Scientist: A tryptophan stands out among the strand residues at this site on our target, small nuclear ribonucleoprotein E.

The target sequence is: MSKKVQKVMVQPINLIFRYLQNRARIQIWLYEQNNLRIEGHIIGFDEYMNLVLDDAQEVHVKNKTKKQLGRILLKGDNITLIQNVAT

The starting design, a 93-residue minibinder, is: SARERRREQIKRDLLETFEETLRRLREEGVPPDKPVPIHVPLKNDGVDVSAEEEIAVEAGGVRFQIKAGASDVIIMSTVRSLERFIADLRRQL

Folding the sequences together gives this model.
Amino acid sequence: MSKKVQKVMVQPINLIFRYLQNRARIQIWLYEQNNLRIEGHIIGFDEYMNLVLDDAQEVHVKNKTKKQLGRILLKGDNITLIQNVAT
Amino acid sequence: SARERRREQIKRDLLETFEETLRRLREEGVPPDKPVPIHVPLKNDGVDVSAEEEIAVEAGGVRFQIKAGASDVIIMSTVRSLERFIADLRRQL
Repeated sequence: MSKKVQKVMVQPINLIFRYLQNRARIQIWLYEQNNLRIEGHIIGFDEYMNLVLDDAQEVHVKNKTKKQLGRILLKGDNITLIQNVAT
Repeated sequence: SARERRREQIKRDLLETFEETLRRLREEGVPPDKPVPIHVPLKNDGVDVSAEEEIAVEAGGVRFQIKAGASDVIIMSTVRSLERFIADLRRQL
């Protein structure tokens, strides 16, 4: 039996697609930003990691405040980390 | 402590994926400054820390804050940044 080496990059797109299908709420960290994050759920994306987010919020971490943004396009080159927020 | 144990586990999971990713990107000739998404699976069996607690891992001048209960994250990085992340994580472990 050979152990198939899984591609370590194999499926970030599949995870994004899963977030879209499950309507997961996600939190997104931005390049060179340590106090501002974006939350929302993905309703569209492309191969460059540009995301259309619905019910989006600016999350101001130090102030613990949120600003409603509605539906936004977030350019992929601004994104550093994406993780699911427990719902 | 449980928190320090979780942090070290996350560091090992990051390192494993970053090393594999760097190897593949070099084999494909990806330019060193090209951003790529990286899916990092995180082992979360037996985590003794609240799932919502954020664990900080610092490497290569970047502070990753990752939920203790997370089973994966997506990180945008480059070949150049991965080299720094790997060197730092190896030193920490």

How do they meet?

Colleague: All structures and outcomes here are predictions, so experiments might show something different. The binder's fourth strand pairs with a target strand, through backbone hydrogen bonds from I74 to target I82 and from M76 to target T80. Binder Q65, on the third strand, rests against that tryptophan, W29. Each step alters the best design so far, the baseline.

Scientist: Do the binder substitutions E52R, F64L and M76R give the target a stronger partner?

Colleague: No, a far weaker one is predicted, with no reliable bound arrangement. Binder E52 and F64 only graze the target, but M76 lies against target M49, I79 and T80. A charged arginine plausibly suits that largely nonpolar patch poorly, though the three effects can't be separated.

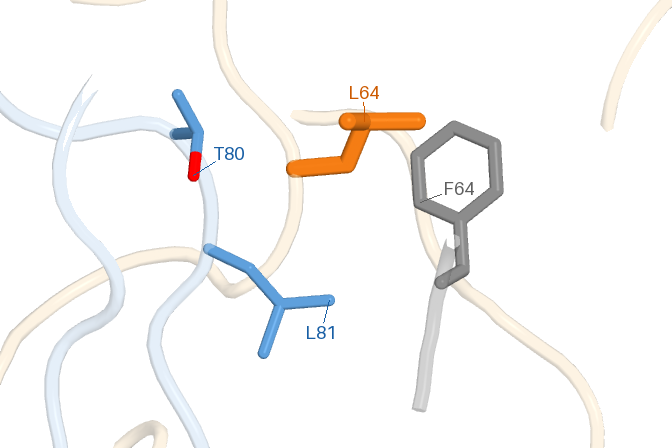
F64L laid onto the baseline pose near target T80 and L81, with the old side chain gray, the new one orange and target residues blue. Throughout, dashed lines are the polar contacts of just the one model drawn; a bond that most other predictions lack is treated as absent in the text.

Scientist: Are E54V, I74F and D88E likely to harm binding?

Colleague: Yes, likely very harmful, and the binder's placement becomes uncertain. Valine cannot keep the salt bridge from binder E54 to target R37, and phenylalanine may be too bulky where I74 meets target L15 and I16. D88, on the binder's second helix, has no lasting contact to lose.

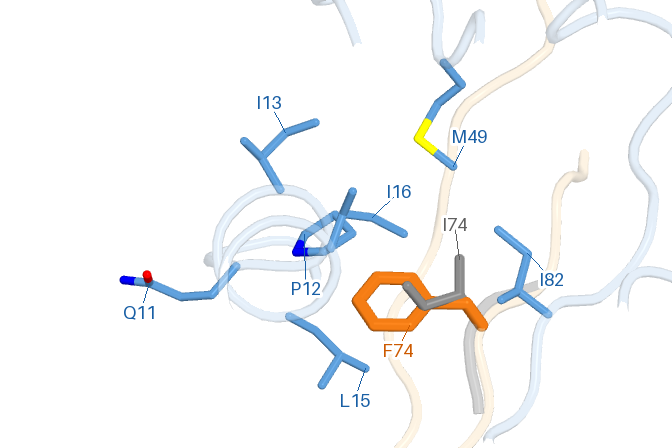
I74F laid onto the baseline pose among target P12, L15, I16 and I82.

Scientist: Estimate whether combining H39R, I66P and K67S improves, impairs or maintains binding.

Colleague: It likely impairs binding severely, leaving no dependable pose. H39, on the binder's first strand, sits against target P12 and L15, where arginine may fit badly. Proline at 66 removes a backbone NH and could distort the third strand just beside the backbone hydrogen bond from K67 to target Q83.

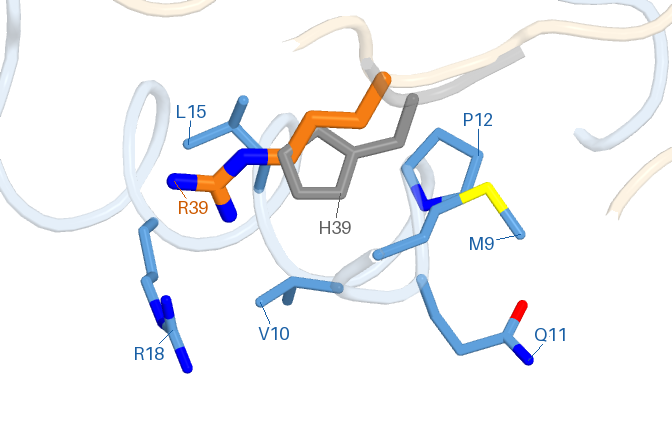
H39R beside target Q11, P12, L15 and R18.

Scientist: If we swap in R63A, Q65V and I66P, does the binder hold on any differently?

Colleague: Yes, it is predicted to lose much of its hold. Binder R63 and I66 only brush the target, while Q65 contacts target W29 and Q83. The new contacts can't be read reliably, but proline at 66 recurs, which adds to the suspicion of a distorted strand.

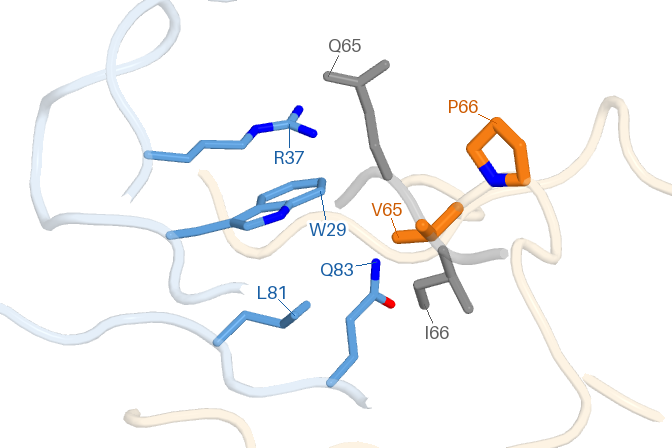
Q65V and I66P near target W29, R37, L81 and Q83.

Scientist: Would P37T, V57I and D72E make a stronger partner?

Colleague: No, the modelled partner is much weaker, with no settled position. Binder V57 makes no steady contact, and D72 only skims target L15 and Y19. Binder P37 nestles against target P12 and M49, so trading its rigid nonpolar ring for threonine is one possible cause.

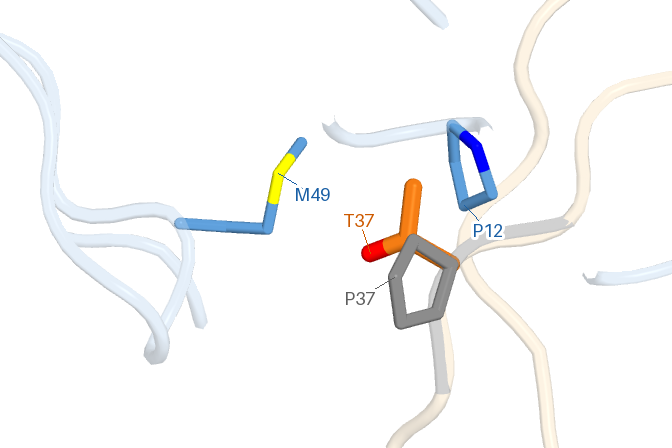
P37T laid onto the baseline pose beside target P12 and M49.

Scientist: Is the combination of R24Q, P35R and R63L likely to be harmful?

Colleague: No, likely beneficial, and it becomes the baseline. On the binder's first helix, residue 24 shifts from target M9 to V8. In a binder loop, P35 has no steady contact, whereas R35 hydrogen-bonds to the backbone of target I79. Arginine's reach and hydrogen-bond donors suit backbone carbonyls, so that may contribute. Binder residue 63 still only grazes target W29.

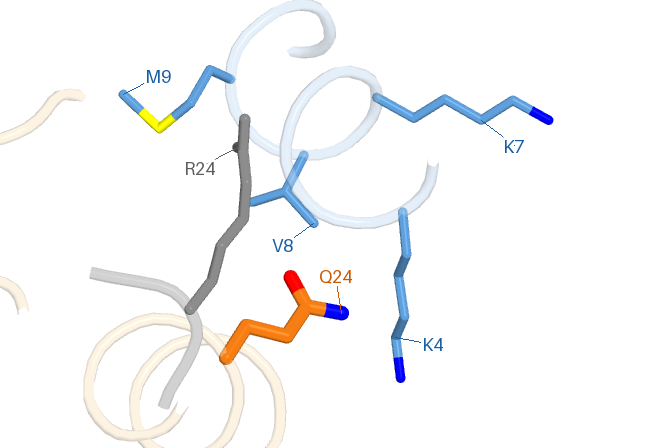
R24Q near target K4, K7, V8 and M9.

Scientist: What is your estimate for Q24R, E54V and I74F?

Colleague: They likely impair binding greatly, and no trustworthy pose emerges. Besides undoing the glutamine next to target V8, this again removes the acid that pairs with target R37 and puts a larger ring by target L15 and I16. E54V and I74F come together both times, so either could be responsible.

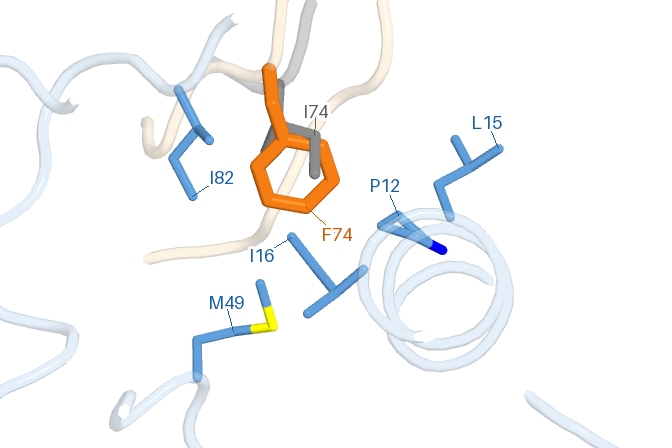
I74F among target P12, L15, I16, M49 and I82.

Scientist: With L63R alone, does the hold change?

Colleague: Not really; the predicted hold is about the same, and the baseline keeps L63. Leucine scarcely reaches target W29, and arginine makes no steady contact. This suggests that the earlier gain comes from R24Q, P35R or both.

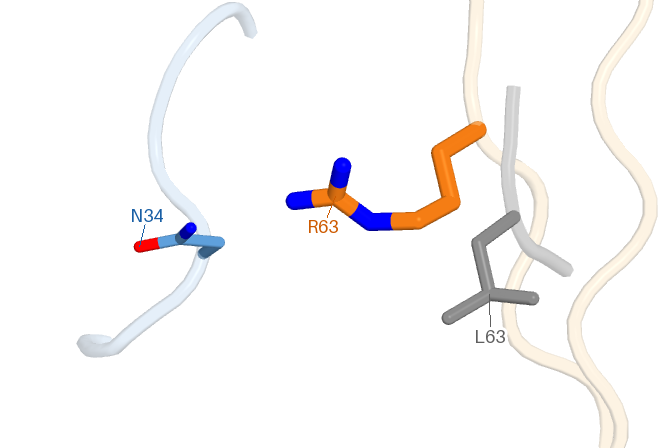
L63R with target N34.

Scientist: Does the target get a stronger partner from R35H, H39I and V73Y?

Colleague: No, a far weaker one is expected, with its placement unresolved. Histidine at binder 35 may be too short to reach the backbone of target I79. Isoleucine changes the shape offered to target Q11, P12 and L15, and tyrosine could crowd target L81, which the small V73 touches. Any of these might matter.

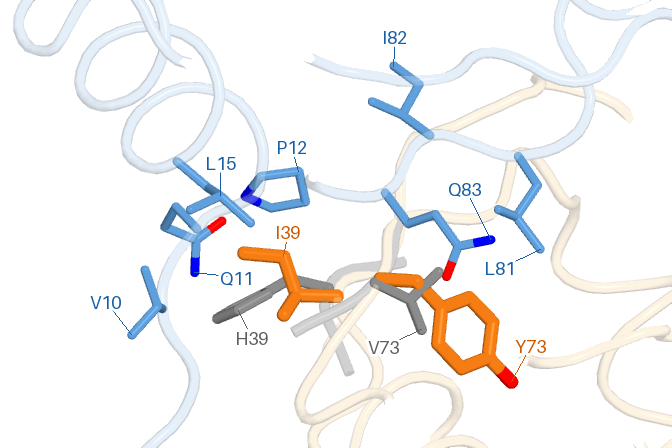
H39I and V73Y near target Q11, P12, L15 and L81.

Scientist: Are I66W, V73T and M76S likely to do harm?

Colleague: Yes, likely a great deal, with no clear bound pose. Binder V73 and M76 cover target L81 and I79 respectively, and polar replacements would probably weaken that nonpolar contact. Tryptophan also adds considerable bulk at 66, where isoleucine just brushes target Q83.

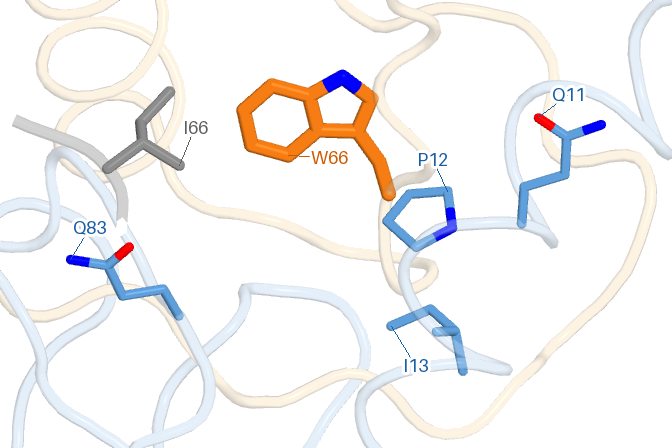
I66W laid onto the baseline pose near target Q11, P12, I13 and Q83.

Scientist: Do P37K, H39V and Q65H improve, impair or maintain binding?

Colleague: They likely impair it, although much of the contact survives. Binder K37 still meets target P12 and M49, V39 trades target Q11 for V10, and H65 keeps target W29 and Q83 but loses a hydrogen bond to target R37. Elsewhere, binder R35 moves from target I79 to Y31, binder E28 leaves target V5, and binder D72 gains a salt bridge with target R18. The new contacts apparently don't make up for the old.

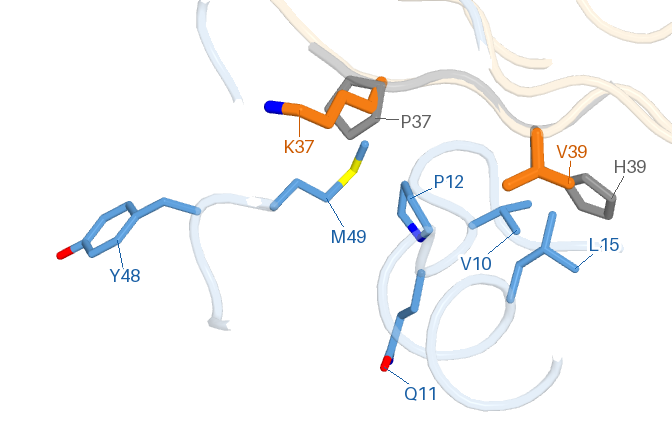
H39V and P37K beside target V10, P12, L15 and M49.

Scientist: If we put in E28L, K67E and I74N, does the binder hold differently?

Colleague: Yes, its computed hold falls sharply, and it has no reliable placement. Asparagine puts a polar amide where binder I74 meets the nonpolar target L15 and I16, a plausible penalty. But binder E28 touches target V5 and binder K67 lies along target Q83, so those substitutions may share the blame.

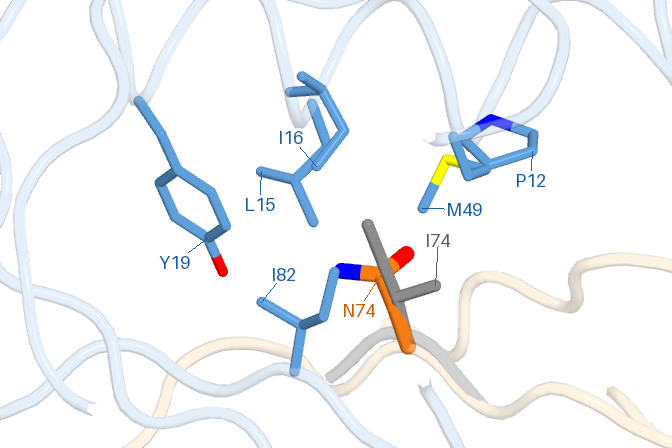
I74N laid onto the baseline pose among target L15, I16, Y19 and I82.

Scientist: Could you check whether E52R, L63R and Q65P give a stronger partner?

Colleague: Yes, a stronger one is predicted, and all three enter the baseline. Binder P65 keeps the contact with target W29 and the backbone hydrogen bond to target Q83, while losing the bond to target R37. Proline can still accept a hydrogen bond at its carbonyl, and its ring may suit tryptophan's flat face. Both arginines stay peripheral, and binder F64 replaces V73 against target L81. The proline is an appealing explanation, but it isn't tested alone.

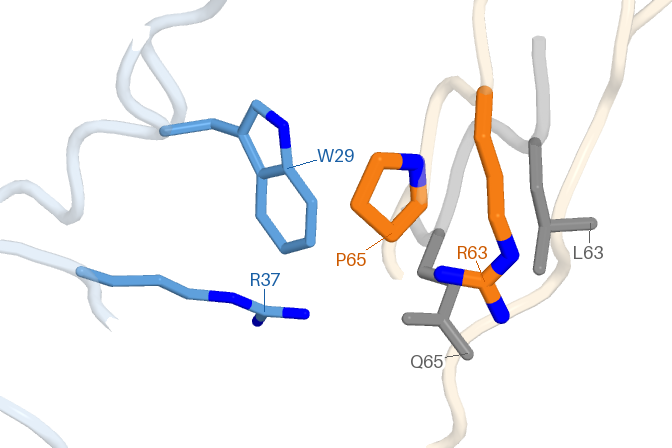
Q65P and L63R beside target W29 and R37.

Scientist: Would R63N, I66P and A70G be harmful?

Colleague: Yes, likely very harmful. These binder positions have only glancing contacts to begin with, and the main changes lie elsewhere. Binder E54 loses its salt bridge, F64 leaves target L81 and H39 leaves target L15, despite new contacts with target Q11 and P12. That could reflect a disturbed sheet. Every variant with I66P fares badly, though always alongside other substitutions.

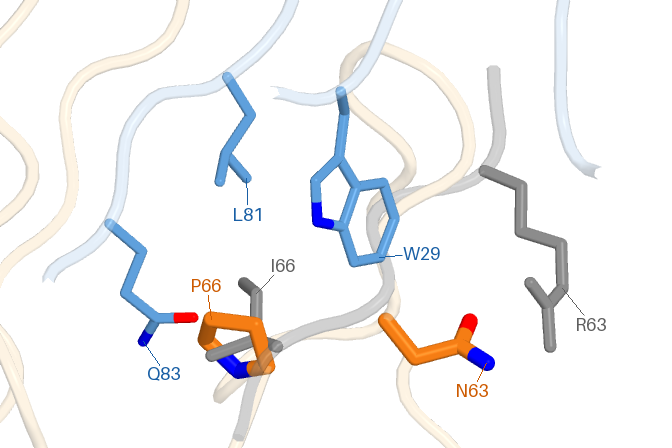
I66P and R63N near target W29, L81 and Q83.

Scientist: Estimate the effect of V62T, K67L and T78S.

Colleague: They likely improve binding, and they are carried forward. Binder L67 keeps lysine's backbone hydrogen bond and packing with target Q83, so a positive charge seems unnecessary there. Binder positions 62 and 78 have no steady contact before or after. Binder R35 gains a hydrogen bond to the backbone of target D77, but the contacts don't reveal which substitution helps.

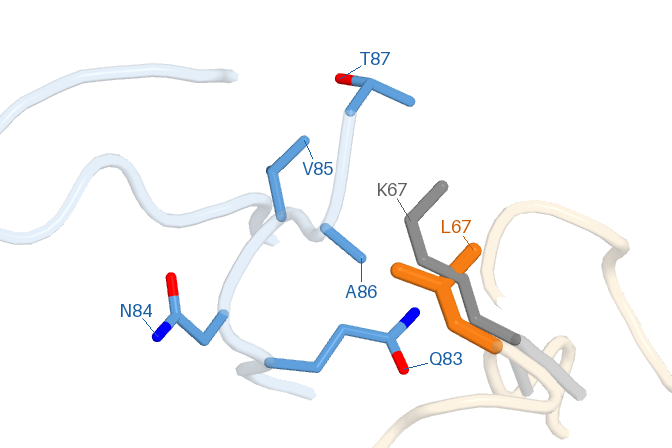
K67L alongside target Q83, N84, V85 and A86.

Scientist: Does swapping in R52T alone change the hold?

Colleague: Yes, it is predicted to hold on better, making this the baseline. In this binder loop, arginine skims target A86 and T87, and threonine skims only A86. Binder V73 also takes over from F64 against target L81. The gain belongs to this substitution, although such small contact changes don't explain it.

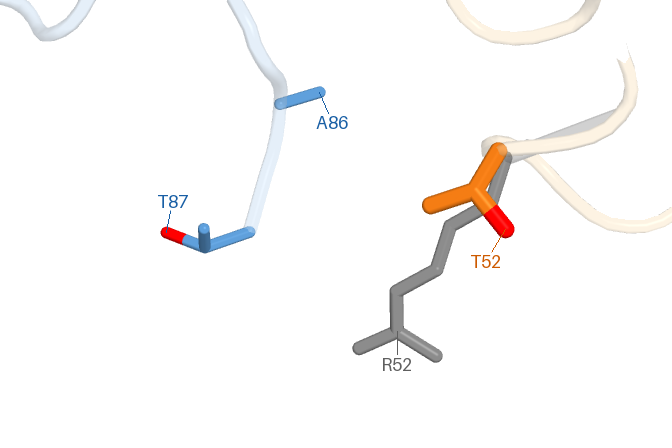
R52T near target A86 and T87.

Scientist: Do E28H, R35K and D72K give the target a stronger partner?

Colleague: No, a far weaker one in the predictions. Binder R35 hydrogen-bonds to the backbone of target G76, D77 and I79, while lysine keeps only D77, perhaps because its amine can't span what arginine's broad tip does. Binder H28 touches target V5 but loses glutamate's hydrogen bond to it, and K72 settles against target L15. The loss can't be assigned to R35K alone.

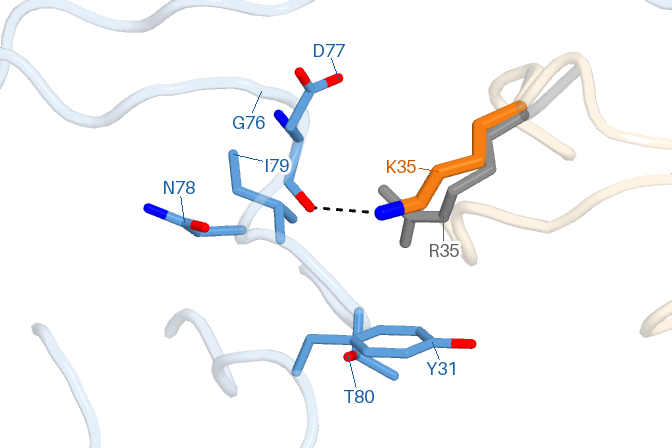
R35K near target G76, D77, N78 and I79.

Scientist: Which design comes out best overall?

Colleague: The baseline after R52T, which is predicted to bind far better than the start and has a confidently modelled interface. Relative to the start, it carries R24Q, P35R, E52T, V62T, Q65P, K67L and T78S.

Its sequence is: SARERRREQIKRDLLETFEETLRQLREEGVPPDKRVPIHVPLKNDGVDVSATEEIAVEAGGTRFPILAGASDVIIMSSVRSLERFIADLRRQL

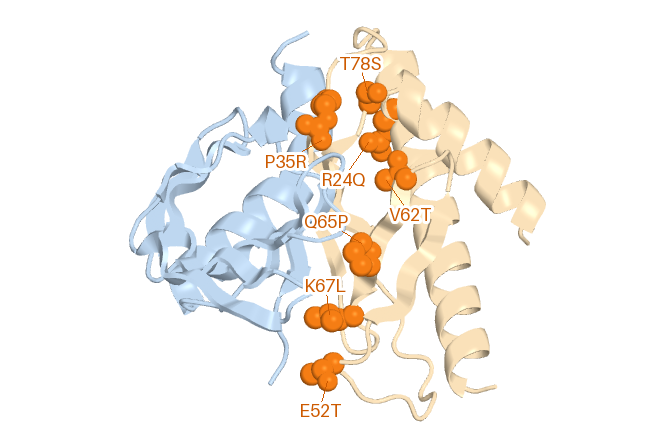
The whole final complex, with the target pale blue, the binder pale orange and side chains that differ from the start as orange spheres.

Scientist: So what does this target want from a binder?

Colleague: The predictions favor a strand that pairs with the backbone of target T80 and I82 and carries nonpolar side chains of moderate size. Binder I74 fits against target P12, L15 and I16, binder M76 against target M49 and I79, and binder I66, V73 and I75 against target L81. Binder P37 and H39 add cover around target P12.

Around that core, they favor arginine at binder 35 for the backbone of target G76, D77 and I79, proline at 65 against target W29, and leucine at 67 along target Q83. Binder Q24 and E28 meet target V8 and V5, and threonine is preferred to arginine at binder 52.

They disfavor designs with proline at binder 66, aromatic or polar replacements at 73 and 74, charged or small polar residues at 76, or shorter side chains at 35. Designs that replace P37 or H39 also fare worse. Apart from the preference at 52, these lessons come from grouped substitutions, so each remains an inference.